# Mutating a minibinder against Holliday junction resolvase

The target is Holliday junction resolvase.

Target sequence: MASKEHDDLCMKAAKFLKNNGFSVVFDDRYQASTGTGEQPDAIGFRNGVSCLVECKVSRSDFLADKKKHFRLNPESGMGDWRFFLCPKDMIHPDEIPEGWGLLYDTGKQIRKVKGFPPNTQWFKKPFQANKQAECDFMYGALRRLQIRGHFDEIYEKLD

Starting binder: GKKSFTIKIKFDADVDILNTNVQIFDENGNELAELFQEVDKRIEELDDDPEFDEILEELKEYKDSPEIDKVYKRLKKLLEKVIEEMLKEKFG

Computed backbone of the complex, before any changes:
Amino acid sequence: MASKEHDDLCMKAAKFLKNNGFSVVFDDRYQASTGTGEQPDAIGFRNGVSCLVECKVSRSDFLADKKKHFRLNPESGMGDWRFFLCPKDMIHPDEIPEGWGLLYDTGKQIRKVKGFPPNTQWFKKPFQANKQAECDFMYGALRRLQIRGHFDEIYEKLD
Amino acid sequence: GKKSFTIKIKFDADVDILNTNVQIFDENGNELAELFQEVDKRIEELDDDPEFDEILEELKEYKDSPEIDKVYKRLKKLLEKVIEEMLKEKFG
Repeated sequence: MASKEHDDLCMKAAKFLKNNGFSVVFDDRYQASTGTGEQPDAIGFRNGVSCLVECKVSRSDFLADKKKHFRLNPESGMGDWRFFLCPKDMIHPDEIPEGWGLLYDTGKQIRKVKGFPPNTQWFKKPFQANKQAECDFMYGALRRLQIRGHFDEIYEKLD
Repeated sequence: GKKSFTIKIKFDADVDILNTNVQIFDENGNELAELFQEVDKRIEELDDDPEFDEILEELKEYKDSPEIDKVYKRLKKLLEKVIEEMLKEKFG
């Protein structure tokens, strides 16, 4: 179970993604079987693009993250775009892995520190996400809707 | 010289933290994506702005009140002012 501080940061990450054009967004309350063991703190999907945000509330968690299989082998990871979100100044821009971006929670706003694209350039993906893992992740979410009797809502008109 | 710009601001101030997406368009409707870094820098500087601090406190105070709409208008006006000042400095 994640700390209160981590839970709050994950919710901020999800809202950040929604505000930046990702219409389908998950936070860390949803966990799926993807075959890789990766559980995003937040991940957003828009047409043709995914963006993963990893929330770190301590430097020890950040350093441990670098040793995970899907970090050591980036092609196995989810997210065409990948960002760390942390409290201001906890992670320096020069220490994040190649291709990753950085966001700060300043206590007043989410600051786009490194790697965030202009609105028209999301197609310039730093990573080629593991699409099988993303498919399994999204399938699991749809399966939960099916089990709970909400799947037929996809056939209703969107007005 | 005076140029005409369209500024579109999308923001979410839920949980007392500002989260913005700003788009600036020229007279022809083309997004001026090259301004992205300067916009972010100017919004970042709001962390040191006392009016921004006041707005954040009002967001907490009125979050479940219809008066929140007045706070959103005040925040939008502050953001517009920041972007308009940046554009004036860059383009006269």

All structures and binding effects here are computed, so however plausible, they remain unmeasured predictions.

## D40E

D40E is computed to be favorable relative to the starting design. On the binder's first helix, D40 only grazes target K112, whereas E40 lies against that lysine and forms a salt bridge with it. The extra methylene probably gives the carboxylate the reach it needs. This mutant becomes the running best.

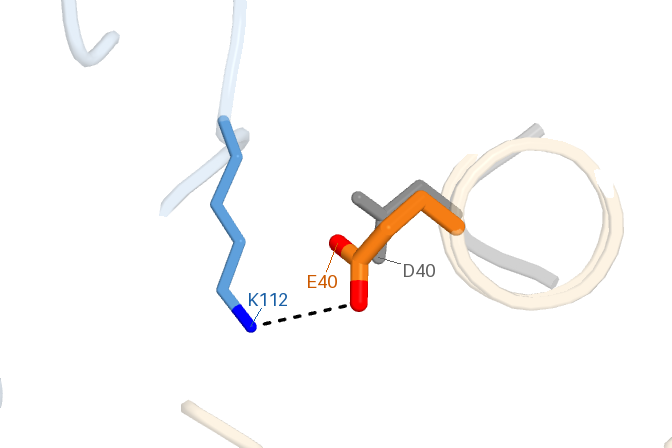
D40E beside target K112, with the old side chain in gray, the new one in orange and the target in blue. In every panel, a dashed line is a polar contact in that particular model; a bond that most other predictions lack is treated as absent in the text.

## N21Q/F36W

The predicted effect of N21Q/F36W is negative, and the pair is dropped. Binder position 21, on the second strand, meets the target only lightly with either amide. On the first helix, F36 rests against target F116, P117 and P118, while W36 merely skims K112 and P118. The indole may fit poorly, but neither mutation is tested alone.

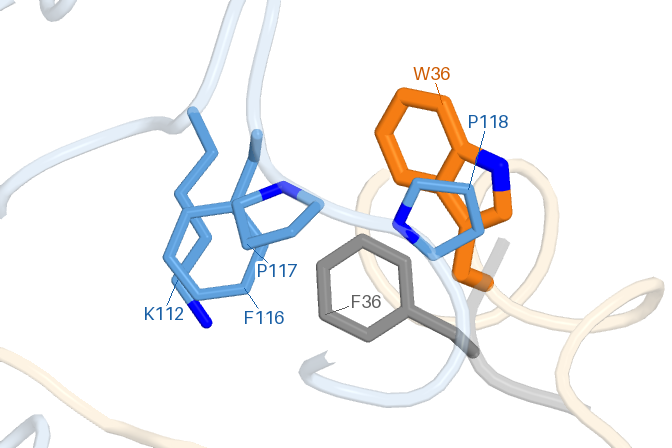
F36W with target K112, F116, P117 and P118.

## I17F/L18Q/E40W

I17F/L18Q/E40W is far inferior by the score and is discarded. In the running best, loop residue I17 nestles among target K12, D105 and G107 to Q109, the backbone of strand residue L18 pairs with target K108 and I110, and E40 bridges to target K112. The mutant cannot be placed reliably on the target. Added bulk, a disturbed strand or the lost charge could each contribute.

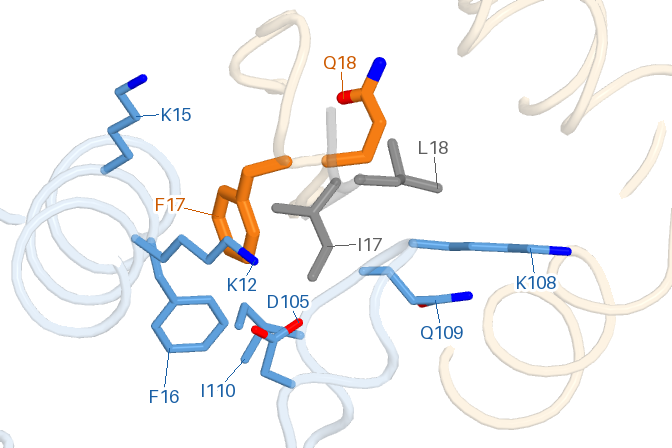
I17F and L18Q among target K12, K15, F16, D105, K108, Q109 and I110.

## Q23N

Q23N is computed to be roughly neutral. On the binder's second strand, the shorter asparagine settles against target N119, which glutamine only brushes, and binder E31 gains a hydrogen bond to target T120. These contacts bring no clear benefit, so Q23 stays.

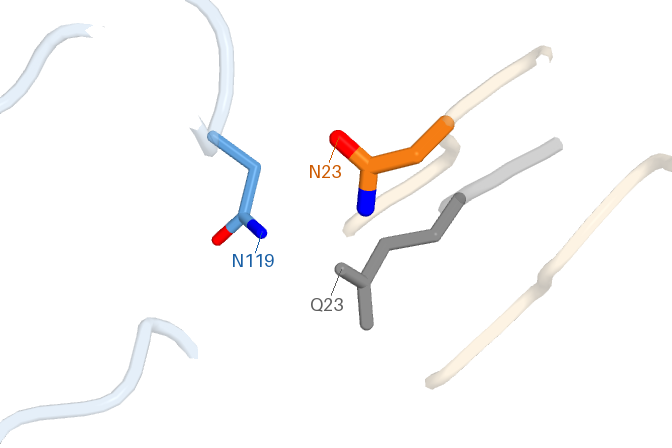
Q23N next to target N119.

## D47L

D47L is expected to hurt badly and is rejected. From the binder's first helix, D47 hydrogen-bonds to target T106 and Q109, makes a backbone hydrogen bond with K108 and forms a salt bridge with R111. With leucine, no dependable arrangement of the complex emerges. Its side chain offers neither charge nor hydrogen bonds, which suggests that the carboxylate anchors the binder to this polar loop.

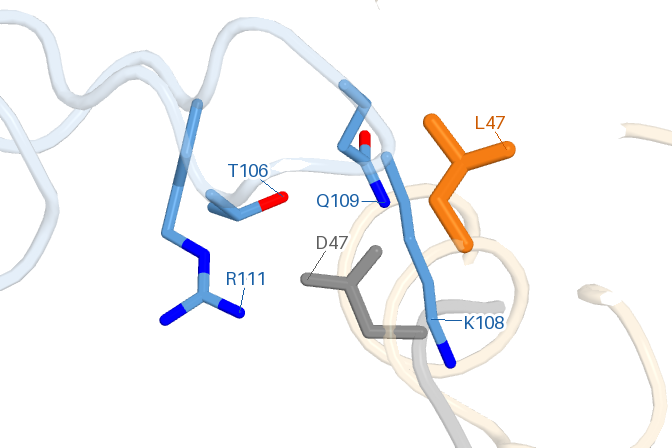
D47L laid onto the earlier design's pose, with target T106, K108, Q109 and R111.

## I43L

I43L is superior by the score and joins D40E in the running best. This first-helix position makes a backbone hydrogen bond with target Q109 both before and after, so the contacts do not explain the gain. Leucine's greater preference for helices is one possible reason.

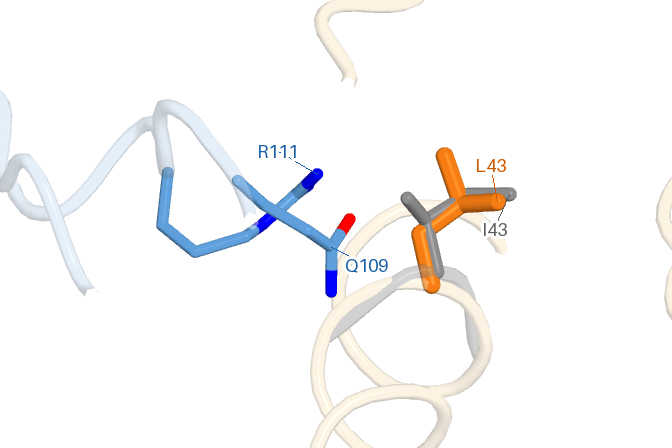
I43L near target Q109 and R111.

## Q23R

The predicted effect of Q23R is negligible, and the mutation is set aside. Arginine leans from the binder's second strand onto target N119, much as glutamine now does. Together with Q23N, this suggests a position that tolerates polar side chains of differing length and charge.

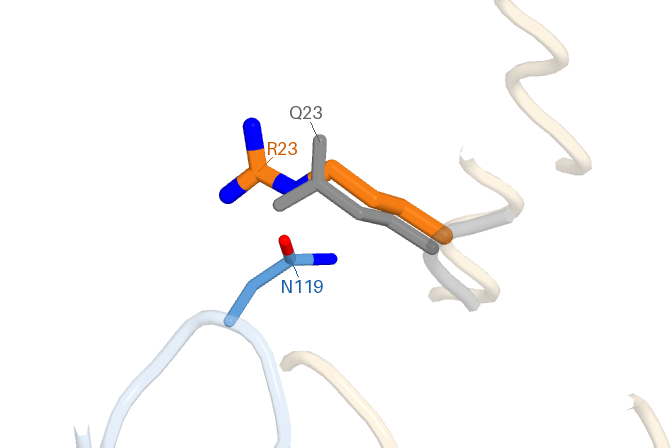
Q23R alongside target N119.

## D14E/I17T/N19F

D14E/I17T/N19F is expected to help, and all three mutations are carried forward. In the loop between the binder's strands, E14 forms a salt bridge with target K15, which D14 scarcely reaches in the running best. T17 gives up isoleucine's contacts with target G107 and K108, keeps Q109 and I110, and hydrogen-bonds to K12.

On the second strand, replacing binder N19 removes a backbone hydrogen bond with the target's own N19. The new ring still touches target F16, N19 and I110 and extends to K12 and K15, whose aliphatic stems could suit an aromatic neighbor. Each change is chemically reasonable, but the credit belongs to the set.

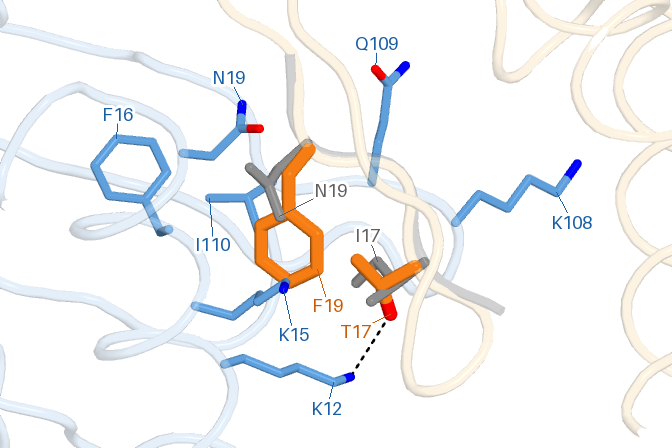
N19F and I17T with target K12, K15, F16, N19, K108, Q109 and I110.

## L43M/L46D/F52Y

L43M/L46D/F52Y is computed to be strongly unfavorable, so the running best stands. On the binder's first helix, M43 loses leucine's backbone hydrogen bond with target Q109 and its contact with R111, and D46 loses a glancing contact with target Q109. On the second helix, Y52 meets target K108 as F52 does. Binder K10 and N21 also lose hydrogen bonds, hinting at a broader shift that cannot be assigned to one mutation.

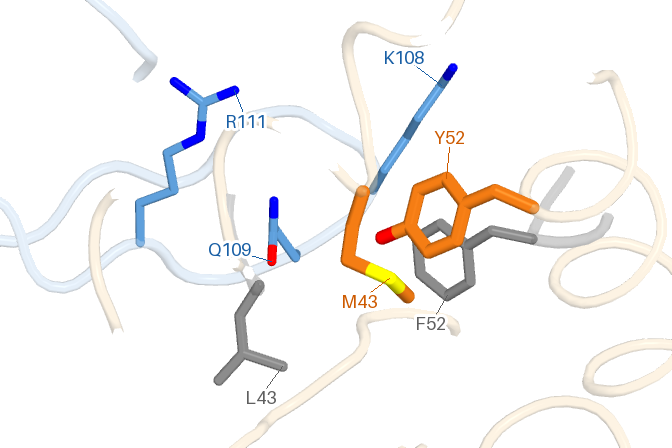
F52Y and L43M around target K108, Q109 and R111.

## E31R/F36H

By the score, E31R/F36H is inferior, and it is not kept. Binder loop residue E31 sits against target T120, while R31 only brushes T120 and N119. H36 retains phenylalanine's contacts with target K112 and F116 but lets go of P117 and P118. Both mutations thin the contact with the same target loop, and either could carry the cost.

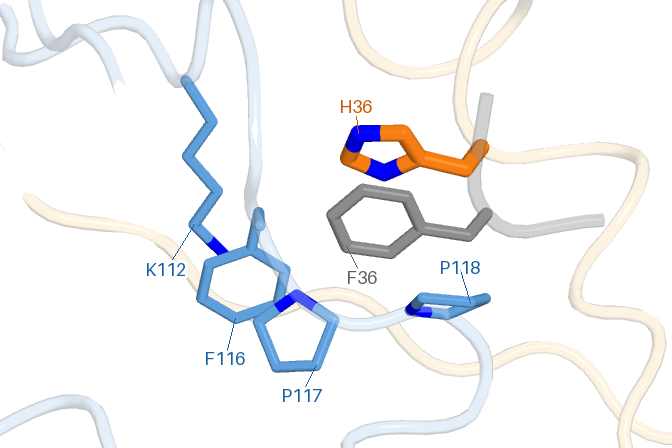
F36H facing target K112, F116, P117 and P118.

## T17A/V22I/D47E

T17A/V22I/D47E has a large negative predicted effect and is discarded. A17 loses threonine's hydrogen bond to target K12 and its contact with I110. On the second strand, I22 loses valine's faint contact with target N119. E47 preserves aspartate's hydrogen bonds and adds a salt bridge with target R111, while binder E40 loses its bridge to that arginine and E44 gains one. The missing hydroxyl is a candidate cause, but so are the rearranged charges and the bulkier strand residue.

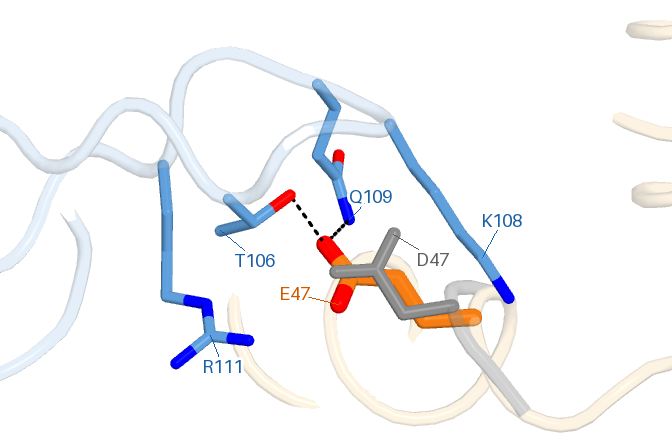
D47E with target T106, K108, Q109 and R111.

## L18K/A33L

L18K/A33L is expected to hurt considerably, and neither mutation is retained. K18 keeps the backbone pairing with target I110 but loses that with K108, hydrogen-bonds to the backbone of G107, and brings its positive charge close to target K12. On the first helix, L33 touches target P118 just as alanine does. Repulsion and frayed strand pairing are a plausible explanation, though L18K is not isolated.

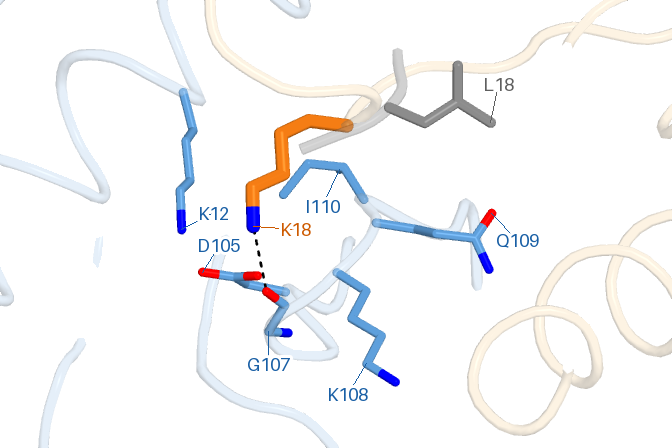
L18K amid target K12, D105, G107, K108, Q109 and I110.

## L46S

L46S is much inferior by the score, so leucine stays. L46, on the binder's first helix, hardly reaches target Q109, and serine makes no lasting contact, a change too small to explain the result. Binder K10 and N21 lose hydrogen bonds to the target, as in the mutant containing L46D. The leucine may therefore support the binder's own fold and help position other residues.

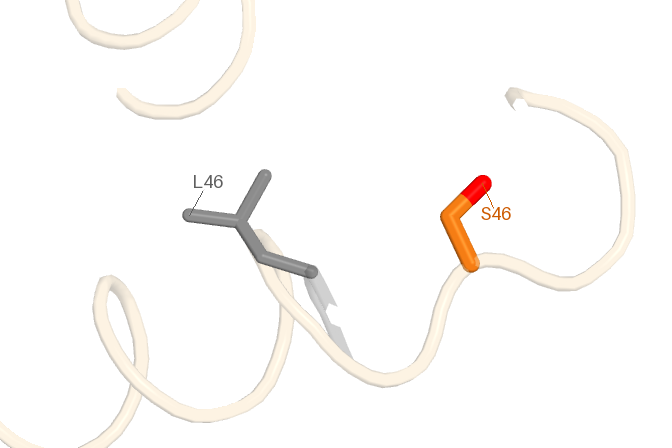
L46S with the old binder laid onto the new pose and no target residue near enough to draw.

## Q23R/A33P

The predicted effect of Q23R/A33P is positive, and the pair enters the running best. P33 contacts target N119, where alanine meets P118, while R23 has only a light touch on target N119 and T120. Elsewhere, binder D12 and N21 gain hydrogen bonds to target N19 and N20 respectively, and binder K10 loses its hold on target K18 and N19.

Proline often suits the start of a helix and may steady this one. The earlier neutrality of Q23R points toward it, but the background has changed and A33P is not tested alone.

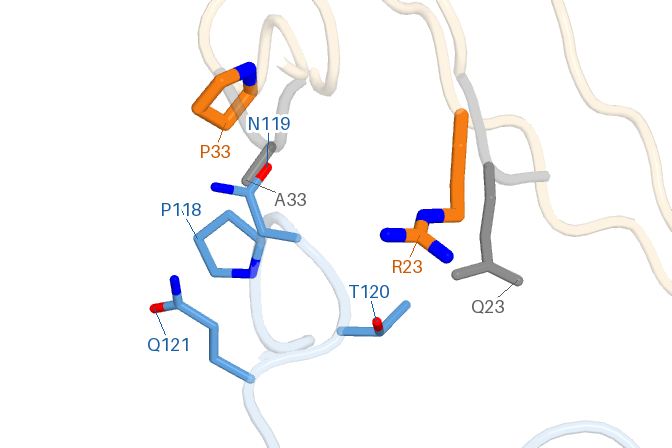
A33P and Q23R beside target P118, N119, T120 and Q121.

## N30E

N30E is computed to be unfavorable and is dropped. Neither side chain at this binder loop position engages the target consistently. Binder D12 loses its hydrogen bond and packing with target N19, so the effect may be indirect, but the local contacts offer no explanation.

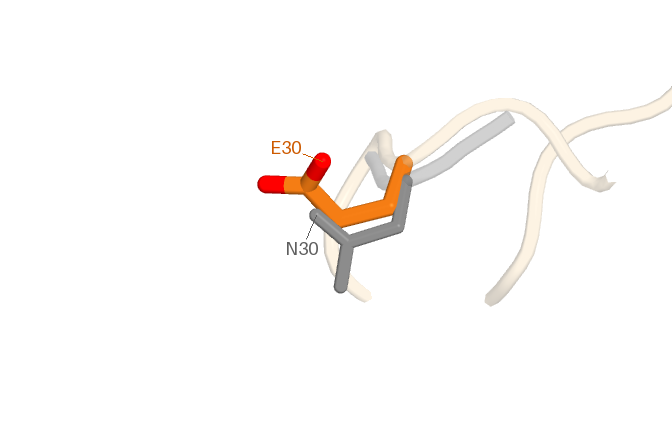
N30E with the old binder superposed on the new pose and no target residue within drawing range.

## F36Y

F36Y is about level by the score, and phenylalanine is retained. Tyrosine loses the ring's contacts with target K112 and F116, while binder P33 picks up target P118 and binder E44 picks up target K88. Either these compensate or the ring's contacts matter little, which cautions against blaming position 36 for the earlier double mutants.

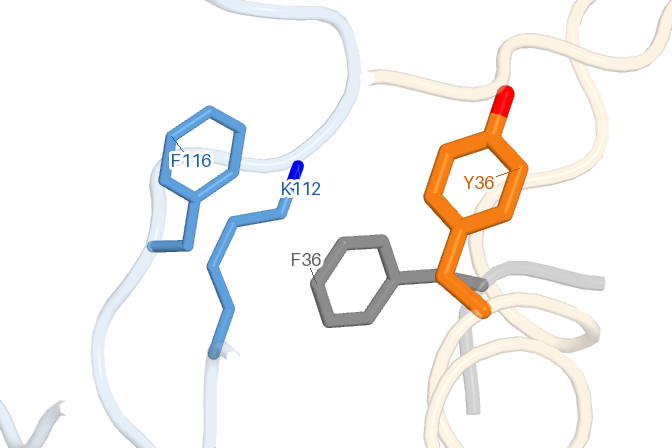
F36Y near target K112 and F116.

## E31R

On its own, E31R is expected to hurt, so glutamate stays. The loop residue's contact moves from target N119 to T120. Binder D12 and N21 lose their hydrogen bonds to target N19 and N20, although binder K10 and F19 regain contacts. Both mutants containing R31 fare worse, perhaps because the charge reversal suits this lysine-rich surface poorly, though no direct repulsion is seen.

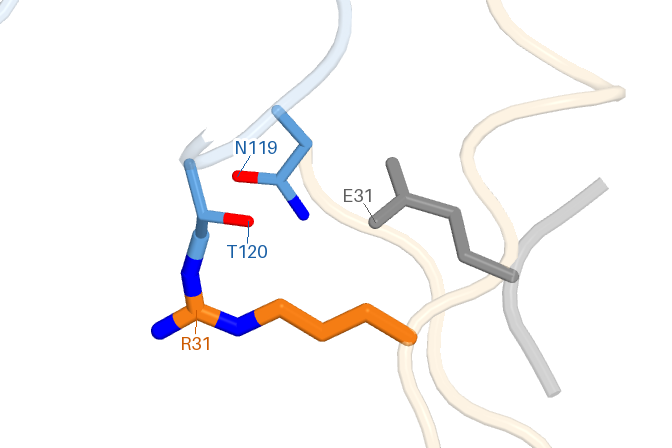
E31R with target N119 and T120.

## D14E/I17T/N19F/Q23R/A33P/D40E/I43L

The best design overall combines these seven mutations. It is far superior to the start by the score, and its interface is predicted with confidence.

Final binder: GKKSFTIKIKFDAEVDTLFTNVRIFDENGNELPELFQEVEKRLEELDDDPEFDEILEELKEYKDSPEIDKVYKRLKKLLEKVIEEMLKEKFG

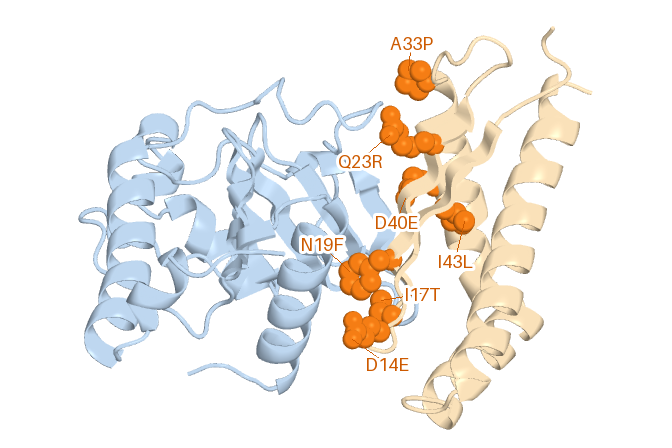
The final complex, with the target in pale blue, the binder in pale orange and side chains that differ from the start as orange spheres.

## What this target wants from a binder

The predictions favor an acidic binder face against the target's lysines and arginine. The clearest cases are aspartate at binder position 47, which hydrogen-bonds to the target loop from T106 to Q109, and glutamate at 40, long enough to reach target R111 and K112. In the final model, binder D12 and E14 also pair with target K15, E44 with target K88, and D53 with target K108.

Alongside these charges, the backbone of binder L18 pairs with target K108 and I110. An aromatic ring at binder position 19, against target F16 and I110, and a small hydroxyl side chain at 17 are favored as a set with E14. In the first helix, the predictions prefer leucine at 43 and at 46, despite the latter's slight contact, and proline at 33 when accompanied by R23.

They disfavor a hydrophobic replacement for binder D47, a polar residue at 46, arginine at 31 and glutamate at 30. Lysine at 18 and bulky aromatics at 17 and 40 also look best avoided, though that evidence comes only from combined mutations.